# Mutating an antibody against a histidine kinase domain

The surface this antibody covers is helical, with leucine and phenylalanine side chains lying among charged and polar ones. It belongs to a signal transduction histidine kinase dimerisation/phosphoacceptor domain-containing protein from an Acidobacteriota bacterium, and the sequence here may be just one domain of it.

Target sequence: MLQPTSKGMSVDEPTDFRRLFHDLRNHLGVILSNAELLKDRAEKAGDEKVRSRAVQIEEGVFKALATANEIRSNLKTPE

Starting antibody Fv, heavy and light variable domains: VH: EVQLVQSGAEVKKPGESLKISCKGSGYKFTYYWLGWVRQMPGKGLEWMGLIEPFFDDTEYSPSFQGQVTISADKSITTAYLQWSSLKASDTAMYYCARLLRGYYIIADSWGQGTLVTVSS VL: DIVMTQTPLSSPVTLGQPASISCRSSQSLVNSNGIIYLSWLQQRPGQPPRLLIYEASDRRSGVPDRFSGSGAGTDFTLKISRVEAEDVGVYYCMQGLQQPVTFGGGTKVEIK

In silico complex, binder last:
């Protein structure tokens, strides 16, 4: 029943970027939490391959978050 | 290793303010939600609410909305639970917990608890 | 709010014997992907809660295998196959499907 409201061609870029960064961090946080649970299951099972892949996923998320934070920082630098 | 270390026990009088803390270490503090849980003496666990520490987004259980303030200082990886005016009924143990987040909530690590005693 | 109902309130058990704790939710805790948002917590006397089991049946790393969880939908069970002295405490089910998070009333396990 809820329909998205479109503002058409909004020019409020700081607000749009803030929302997008919020959503991006939330998505990456979900991925990170699931990687934590995969590690937990792999540890119990002694499944070193799955554990190693979960660690690689976590490392990828850390790098993605660091890059996202850097992009946000560069966009907020005034001139 | 994930650790949540809470501030020490408090003895207060009704009407006084209080801010207790929960310091996270051994993990990336802003990447996880953090929840607060009350346990009144001899009673079970009650959900108070949570915070997303990077944006300071909070969500409160309806029973605690307007009764407490949840906040965080990400520069020192610390979350807070705050009362502006304590009541005797606030006497309880308060726990913080790290939350695995997304489309569900799992409290995978817990602080040691902070006992708050409010009496005349 | 999702209501969580635990039984029994108290479970006195002889050392080495099994214990069984039931939790019922007022609505299904399974999402569309089949994931069950039910956790079991252990609170030993004078200690904080500790995560034992998540997603109804997945044991947290470091939790002894004498603990097991089962169930689906609205009915869940925590079993301790052989109760040890260190298992004394209160056990809570917790739903993480929707806010506010809610807990069962707790089940006290004690040695008789």
């Amino acid at each position: 029943m809820l329909q998205p409201t479109s503002k058409g061609m909004s020019v409020d870029e700081p607000t749009d970027f803030r929302r997008l960064f919020h959503d991006l961090r939330n998505h990456l946080g979900v991925i990170l939490s699931n990687a934590e649970l995969l590690k937990d299951r792999a540890e119990k099972a002694g499944d070193e391959k799955v554990r190693s892949r979960a660690v690689q996923i976590e490392e990828g998320v850390f790098k993605a978050l660091a890059t996202a934070n850097e992009i946000r920082s560069n966009l907020k630098t005034p001139e | 290793e994930v650790q949540l270390v809470q501030s020490g026990a408090e003895v207060k009088k009704p009407g006084e303010s209080l801010k207790i803390s929960c310091k996270g270490s051994g993990y990336k503090f802003t990447y996880y939600w953090l929840g607060w849980v009350r346990q009144m003496p001899g009673k079970g666990l009650e959900w108070m609410g949570l915070i997303e520490p990077f944006f300071d987004d909070t969500e409160y259980s309806p029973s605690f909305q307007g009764q407490v303030t949840i906040s965080a200082d990400k520069s020192i990886t610390t979350a807070y639970l705050q009362w502006s005016s304590l009541k005797a009924s606030d006497t309880a143990m308060y726990y913080c917990a790290r939350l695995l987040r997304g489309y569900y909530i799992i409290a995978d690590s817990w602080g040691q608890g902070t006992l708050v005693t409010v009496s005349s | 709010d999702i209501v969580m109902t635990q039984t029994p309130l108290s479970s006195p058990v002889t050392l080495g014997q099994p214990a069984s704790i039931s939790c019922r939710s007022s609505q299904s805790l399974v999402n569309s992907n089949g994931i069950i948002y039910l956790s079991w917590l252990q609170q030993r006397p004078g200690q904080p809660p500790r995560l034992l089991i998540y997603e109804a049946s997945d044991r947290r790393s470091g939790v002894p295998d004498r603990f097991s969880g089962s169930g689906a939908g609205t009915d869940f069970t925590l079993k301790i196959s052989r109760v040890e002295a260190e298992d004394v405490g209160v056990y809570y089910c917790m739903q993480g499907l929707q806010q506010p998070v809610t807990f069962g009333g707790g089940t006290k396990v004690e040695i008789k």

Antibody residues are marked heavy or light, and numbering runs sequentially along each chain. All structures and binding outcomes here are computed, and none has been measured. Each trial makes a mutation in the best design so far, called the reference.

## Trial 1: light R to N at position 60

What happens when a shorter, neutral asparagine replaces this arginine in the CDR-L2 loop?

Result: The mutant is predicted to bind far worse. Light R60 forms a salt bridge with target D40, which asparagine has no charge to reproduce. That loss is a plausible cause, but the mutant cannot be placed reliably on the target, so its contacts are unknown.

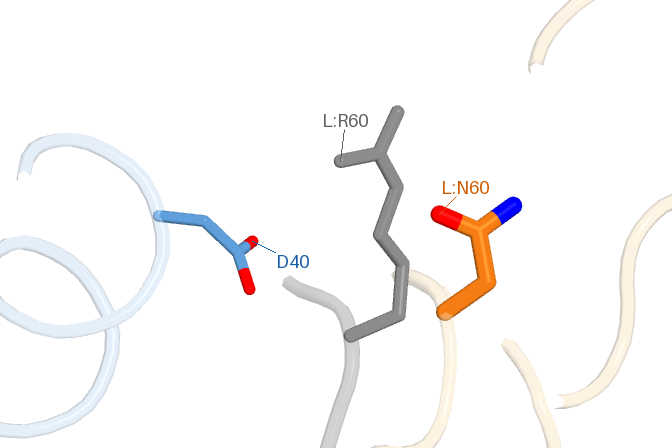
Light R to N at position 60 beside target D40, with the old side chain gray, the new one orange and target residues blue. Here and below, any dashes link polar atoms that lie close in one sampled model; the text follows the consensus of the predictions, so the two can differ.

## Trial 2: light Y to D at position 54

How does aspartate fare in place of this framework tyrosine?

Result: It comes out far behind in the prediction. Light Y54 rests against target L37 and D40 and hydrogen bonds to the latter. The mutant's pose is uncertain, though removing the ring and bringing a negative charge near target D40 could both be costly.

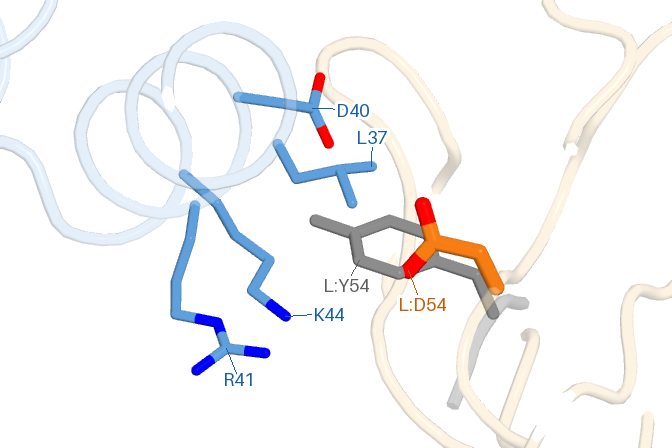
Light Y to D at position 54, with target L37, D40, R41 and K44.

## Trial 3: light R to I at position 60

What does a branched, nonpolar isoleucine do in the arginine's place?

Result: It is predicted to weaken binding greatly. Light I60 still lies against target D40, but the salt bridge is gone, and light Y54 loses its packing against that same aspartate. Contact alone seems a poor substitute for charge pairing.

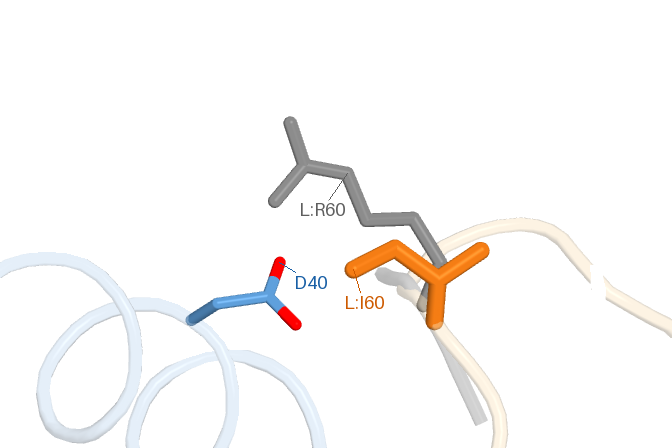
Light R to I at position 60, with target D40.

## Trial 4: heavy K to V at position 28

Does exchanging this CDR-H1 lysine for a compact valine make a difference?

Result: The two designs rank about the same, and the reference stays. Heavy K28 leans on target F62, whereas valine makes no consistent contact with the target. The lysine's contact therefore appears to contribute little.

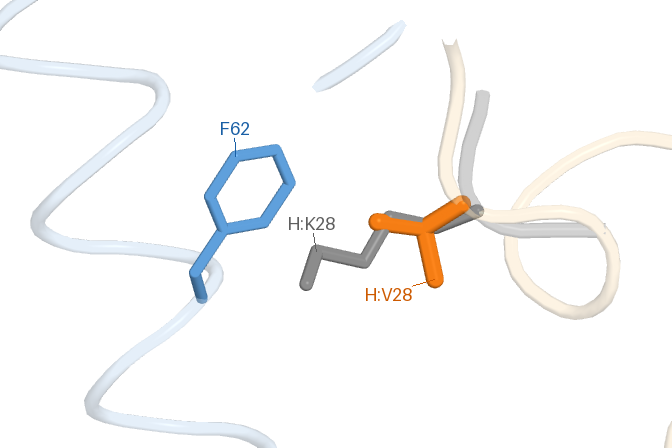
Heavy K to V at position 28, with target F62.

## Trial 5: light R to L at position 60

How does leucine, which branches farther from the backbone than isoleucine, compare with the reference's arginine?

Result: This mutant is a poorer predicted binder. Light L60 only grazes target D40. Light S61 gains a hydrogen bond to that residue's backbone, which may soften the loss of the salt bridge without making up for it.

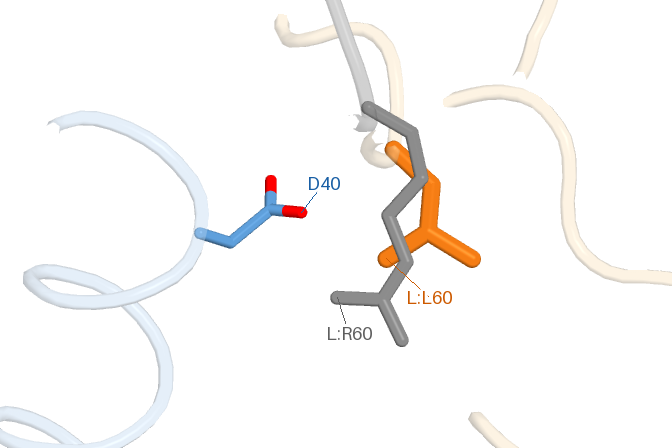
Light R to L at position 60, with target D40.

## Trial 6: light R to Q at position 59

What follows when the neighboring CDR-L2 arginine becomes a neutral glutamine?

Result: The mutation is predicted to strengthen binding and enters the reference. Light R59 has a backbone hydrogen bond to target K44, while glutamine both hydrogen bonds to that lysine and nestles against it. Removing a positive charge beside the lysine may let the loop settle closer. In keeping with this, target K44 gains contact with light S61 and a backbone hydrogen bond from light V63, and light R60 now also presses against target D40.

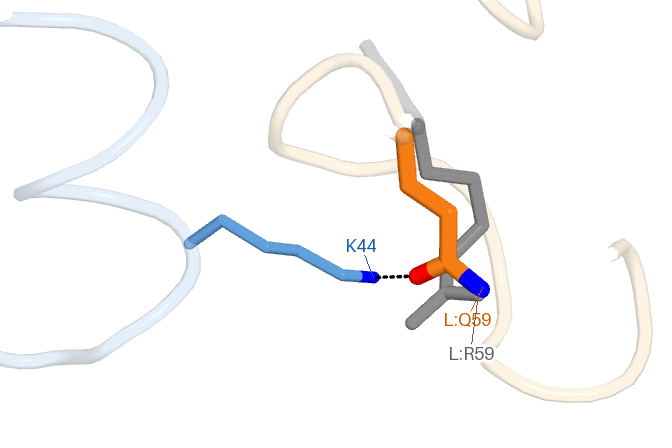
Light R to Q at position 59, with target K44.

## Trial 7: heavy D to Y at position 57

With light Q59 carried forward, what is the effect of a bulky tyrosine replacing this CDR-H2 aspartate?

Result: The design ranks lower than the reference. Heavy D57 hydrogen bonds to target H22, and tyrosine, despite its reach and its hydroxyl, finds no lasting partner. The missing bond may explain the decline.

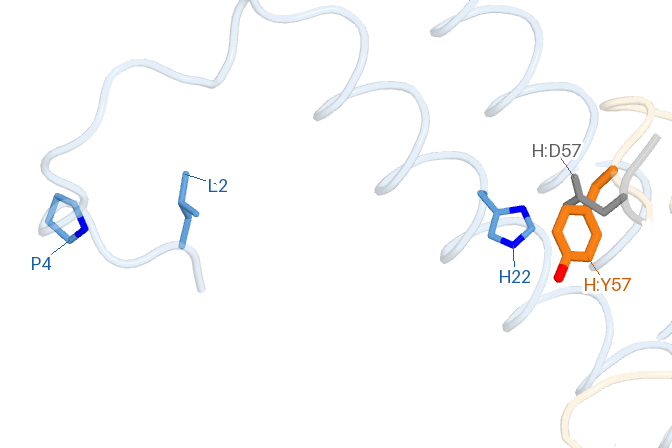
Heavy D to Y at position 57, with target L2, P4 and H22.

## Trial 8: heavy D to S at position 57

What about a small, polar serine at the same position?

Result: Serine comes out far behind in the prediction. The bond to target H22 again disappears with nothing stable in its place, and heavy F55 also loses contact with target F21. Since large and small neutral replacements both fall behind, the carboxylate itself probably matters.

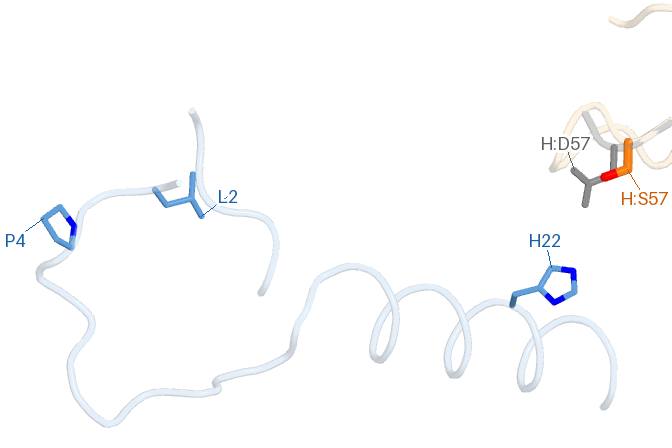
Heavy D to S at position 57, with target L2, P4 and H22.

## Trial 9: heavy Y to M at position 104

How does a flexible methionine compare with this CDR-H3 tyrosine?

Result: Predicted binding is about unchanged, so the tyrosine stays. Heavy Y104 only brushes target N34 and L37, and methionine keeps no regular contact. There seems to be little interaction here to lose.

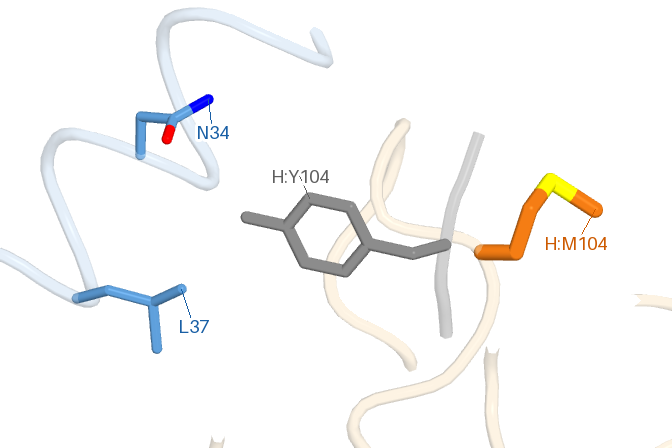
Heavy Y to M at position 104, with target N34 and L37.

## Trial 10: heavy F to Q at position 54

What comes of trading this CDR-H2 aromatic ring for a polar amide?

Result: The mutant is predicted to bind worse. In the reference, heavy F54 sits against target F21 and R25. Glutamine stays against target R25 and adds a hydrogen bond to it, but gives up target F21, while heavy L100 loses contact with target E36. The new bond apparently does not repay the lost packing.

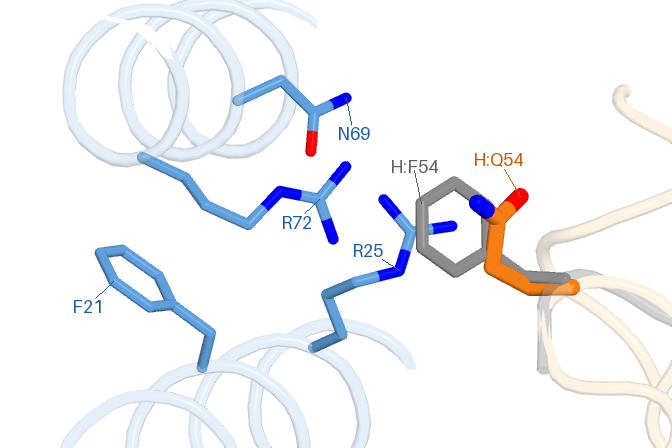
Heavy F to Q at position 54, with target F21, R25, N69 and R72.

## Trial 11: light Y to K at position 54

How does a positive lysine fare at this framework position near target D40?

Result: It ranks far lower. The tyrosine's contacts with target L37 and D40 give way to an arrangement too uncertain to interpret. With either charge faring badly, the position likely depends on tyrosine's combination of a broad ring and a hydrogen-bonding hydroxyl.

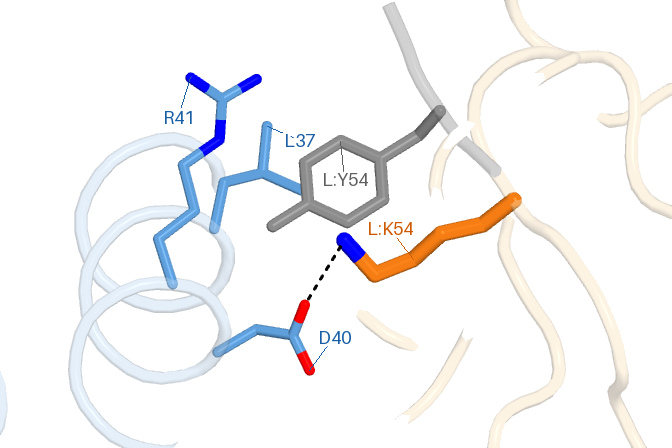
Light Y to K at position 54, with target L37, D40 and R41.

## Trial 12: light S to K at position 61

What does lysine do in place of this CDR-L2 serine?

Result: It comes out about level in the prediction and is not kept. Light S61 hydrogen bonds to target D40 through backbone and side chain, and touches target E43 and K44. Lysine keeps the backbone bond and adds a salt bridge to target E43, but loses the side-chain bond and the contact with target K44. Light R60 also fits less closely against target D40, so gains and losses may cancel.

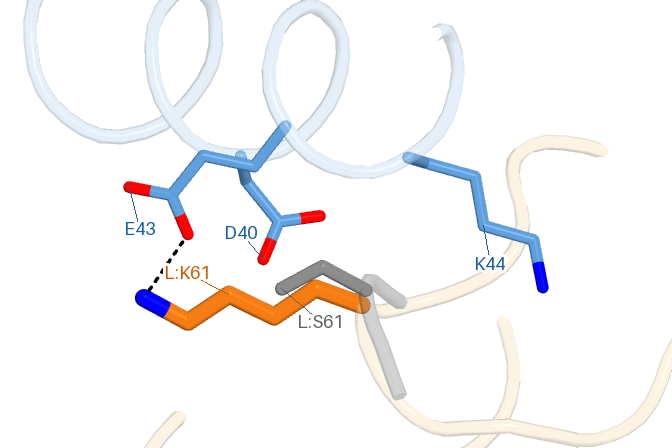
Light S to K at position 61, with target D40, E43 and K44.

## Trial 13: light R to E at position 60

What happens when glutamate reverses the charge here?

Result: The mutant is a far poorer predicted binder. Light R60 lies against target D40 and pairs with its charge, whereas glutamate would be expected to repel it. No dependable pose emerges to confirm this, but every replacement tried here removes the positive charge and falls behind.

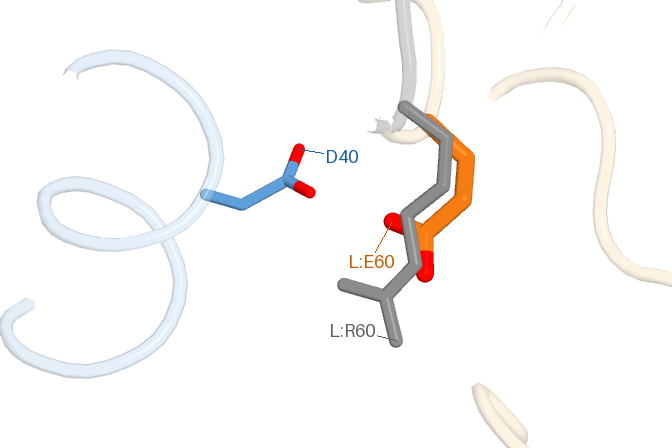
Light R to E at position 60, with target D40.

## Trial 14: heavy F to L at position 54

How does leucine, smaller but still nonpolar, compare with this phenylalanine?

Result: Leucine comes out ahead in the prediction and joins light Q59 in the reference. Where heavy F54 meets target F21 and R25, leucine meets target L65 and N69. Heavy E52 gains a salt bridge with target R25, and heavy Y32 reaches target F62. In exchange, heavy T30 loses its backbone bond to target R25, heavy Y31 leaves target L32, and heavy F55 leaves target H22. The benefit may come from this whole rearrangement as much as from leucine's own nonpolar contact.

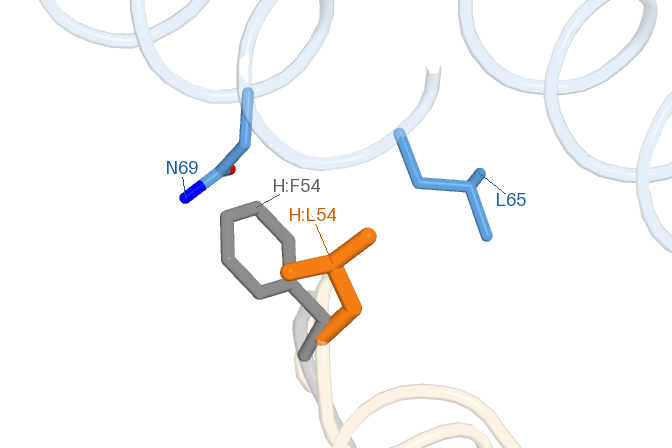
Heavy F to L at position 54, with target L65 and N69 and the old binder laid onto the new pose.

## Trial 15: heavy R to G at position 101

What is the effect of removing this CDR-H3 side chain altogether?

Result: The mutant is predicted to bind better and becomes the reference. Going into this trial, heavy R101 offers only a backbone hydrogen bond to target S33. Glycine just skims target G29, V30 and S33. Heavy W33 gains contact with target N26, while heavy Y103 parts from target V30 and heavy I106 from target L37. Shedding a bulky charged group may ease the fit against the helix, but the contacts do not clearly explain the gain.

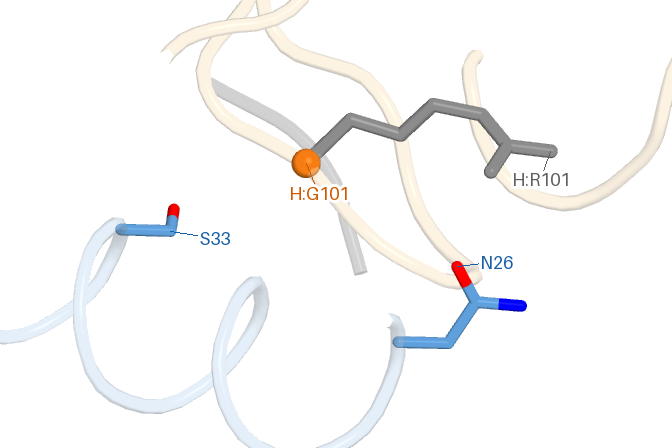
Heavy R to G at position 101, with target N26 and S33.

## Trial 16: heavy F to E at position 55

How does glutamate fare in place of this CDR-H2 phenylalanine?

Result: It is predicted to weaken binding, and the reference stands. Heavy F55 lies against target F21, R25, N69 and R72. Glutamate forms salt bridges with both arginines but loses target F21 and N69, and heavy W33 separates from target N26. The ring's broad packing seems worth more than these charge pairs, perhaps because charged groups must shed water to meet.

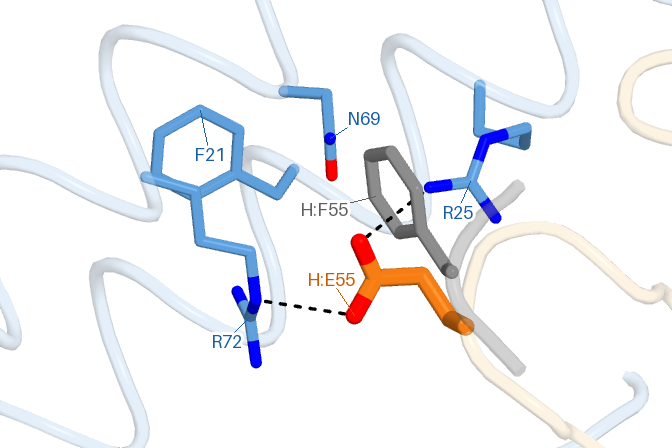
Heavy F to E at position 55, with target F21, R25, N69 and R72.

## The final design

The best design carries light R to Q at position 59, heavy F to L at position 54 and heavy R to G at position 101. It is predicted to bind far better than the starting antibody, and its interface is modelled with confidence.

Final sequence: VH: EVQLVQSGAEVKKPGESLKISCKGSGYKFTYYWLGWVRQMPGKGLEWMGLIEPLFDDTEYSPSFQGQVTISADKSITTAYLQWSSLKASDTAMYYCARLLGGYYIIADSWGQGTLVTVSS VL: DIVMTQTPLSSPVTLGQPASISCRSSQSLVNSNGIIYLSWLQQRPGQPPRLLIYEASDQRSGVPDRFSGSGAGTDFTLKISRVEAEDVGVYYCMQGLQQPVTFGGGTKVEIK

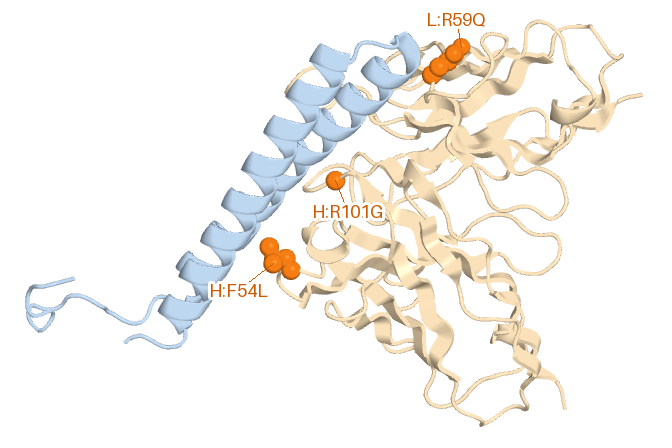
The whole final complex, with the target pale blue, the binder pale orange and side chains that differ from the start as orange spheres.

## What this target wants from a binder

Around target L37 and D40, the predictions favor a positive arginine at light 60 and tyrosine's ring and hydroxyl at light 54. Beside target K44, they prefer neutral glutamine to arginine at light 59.

In the heavy chain, they favor nonpolar leucine at 54 against target L65, an aromatic ring at 55, and glycine over arginine at 101. They also favor aspartate at heavy 57, which bonds to target H22 initially and joins heavy E52 in pairing with target R25 in the final model. Heavy Y32 and R98 engage target E36, and light D58 pairs with target R41, though no trial tests these positions. Heavy 28, heavy 104 and light 61 each tolerate the replacement tried.

The predictions argue against removing the positive charge at light 60, putting a charge at light 54, dropping the carboxylate at heavy 57, or trading nonpolar packing at heavy 54 and 55 for polar contacts, even when a new hydrogen bond or salt bridge forms.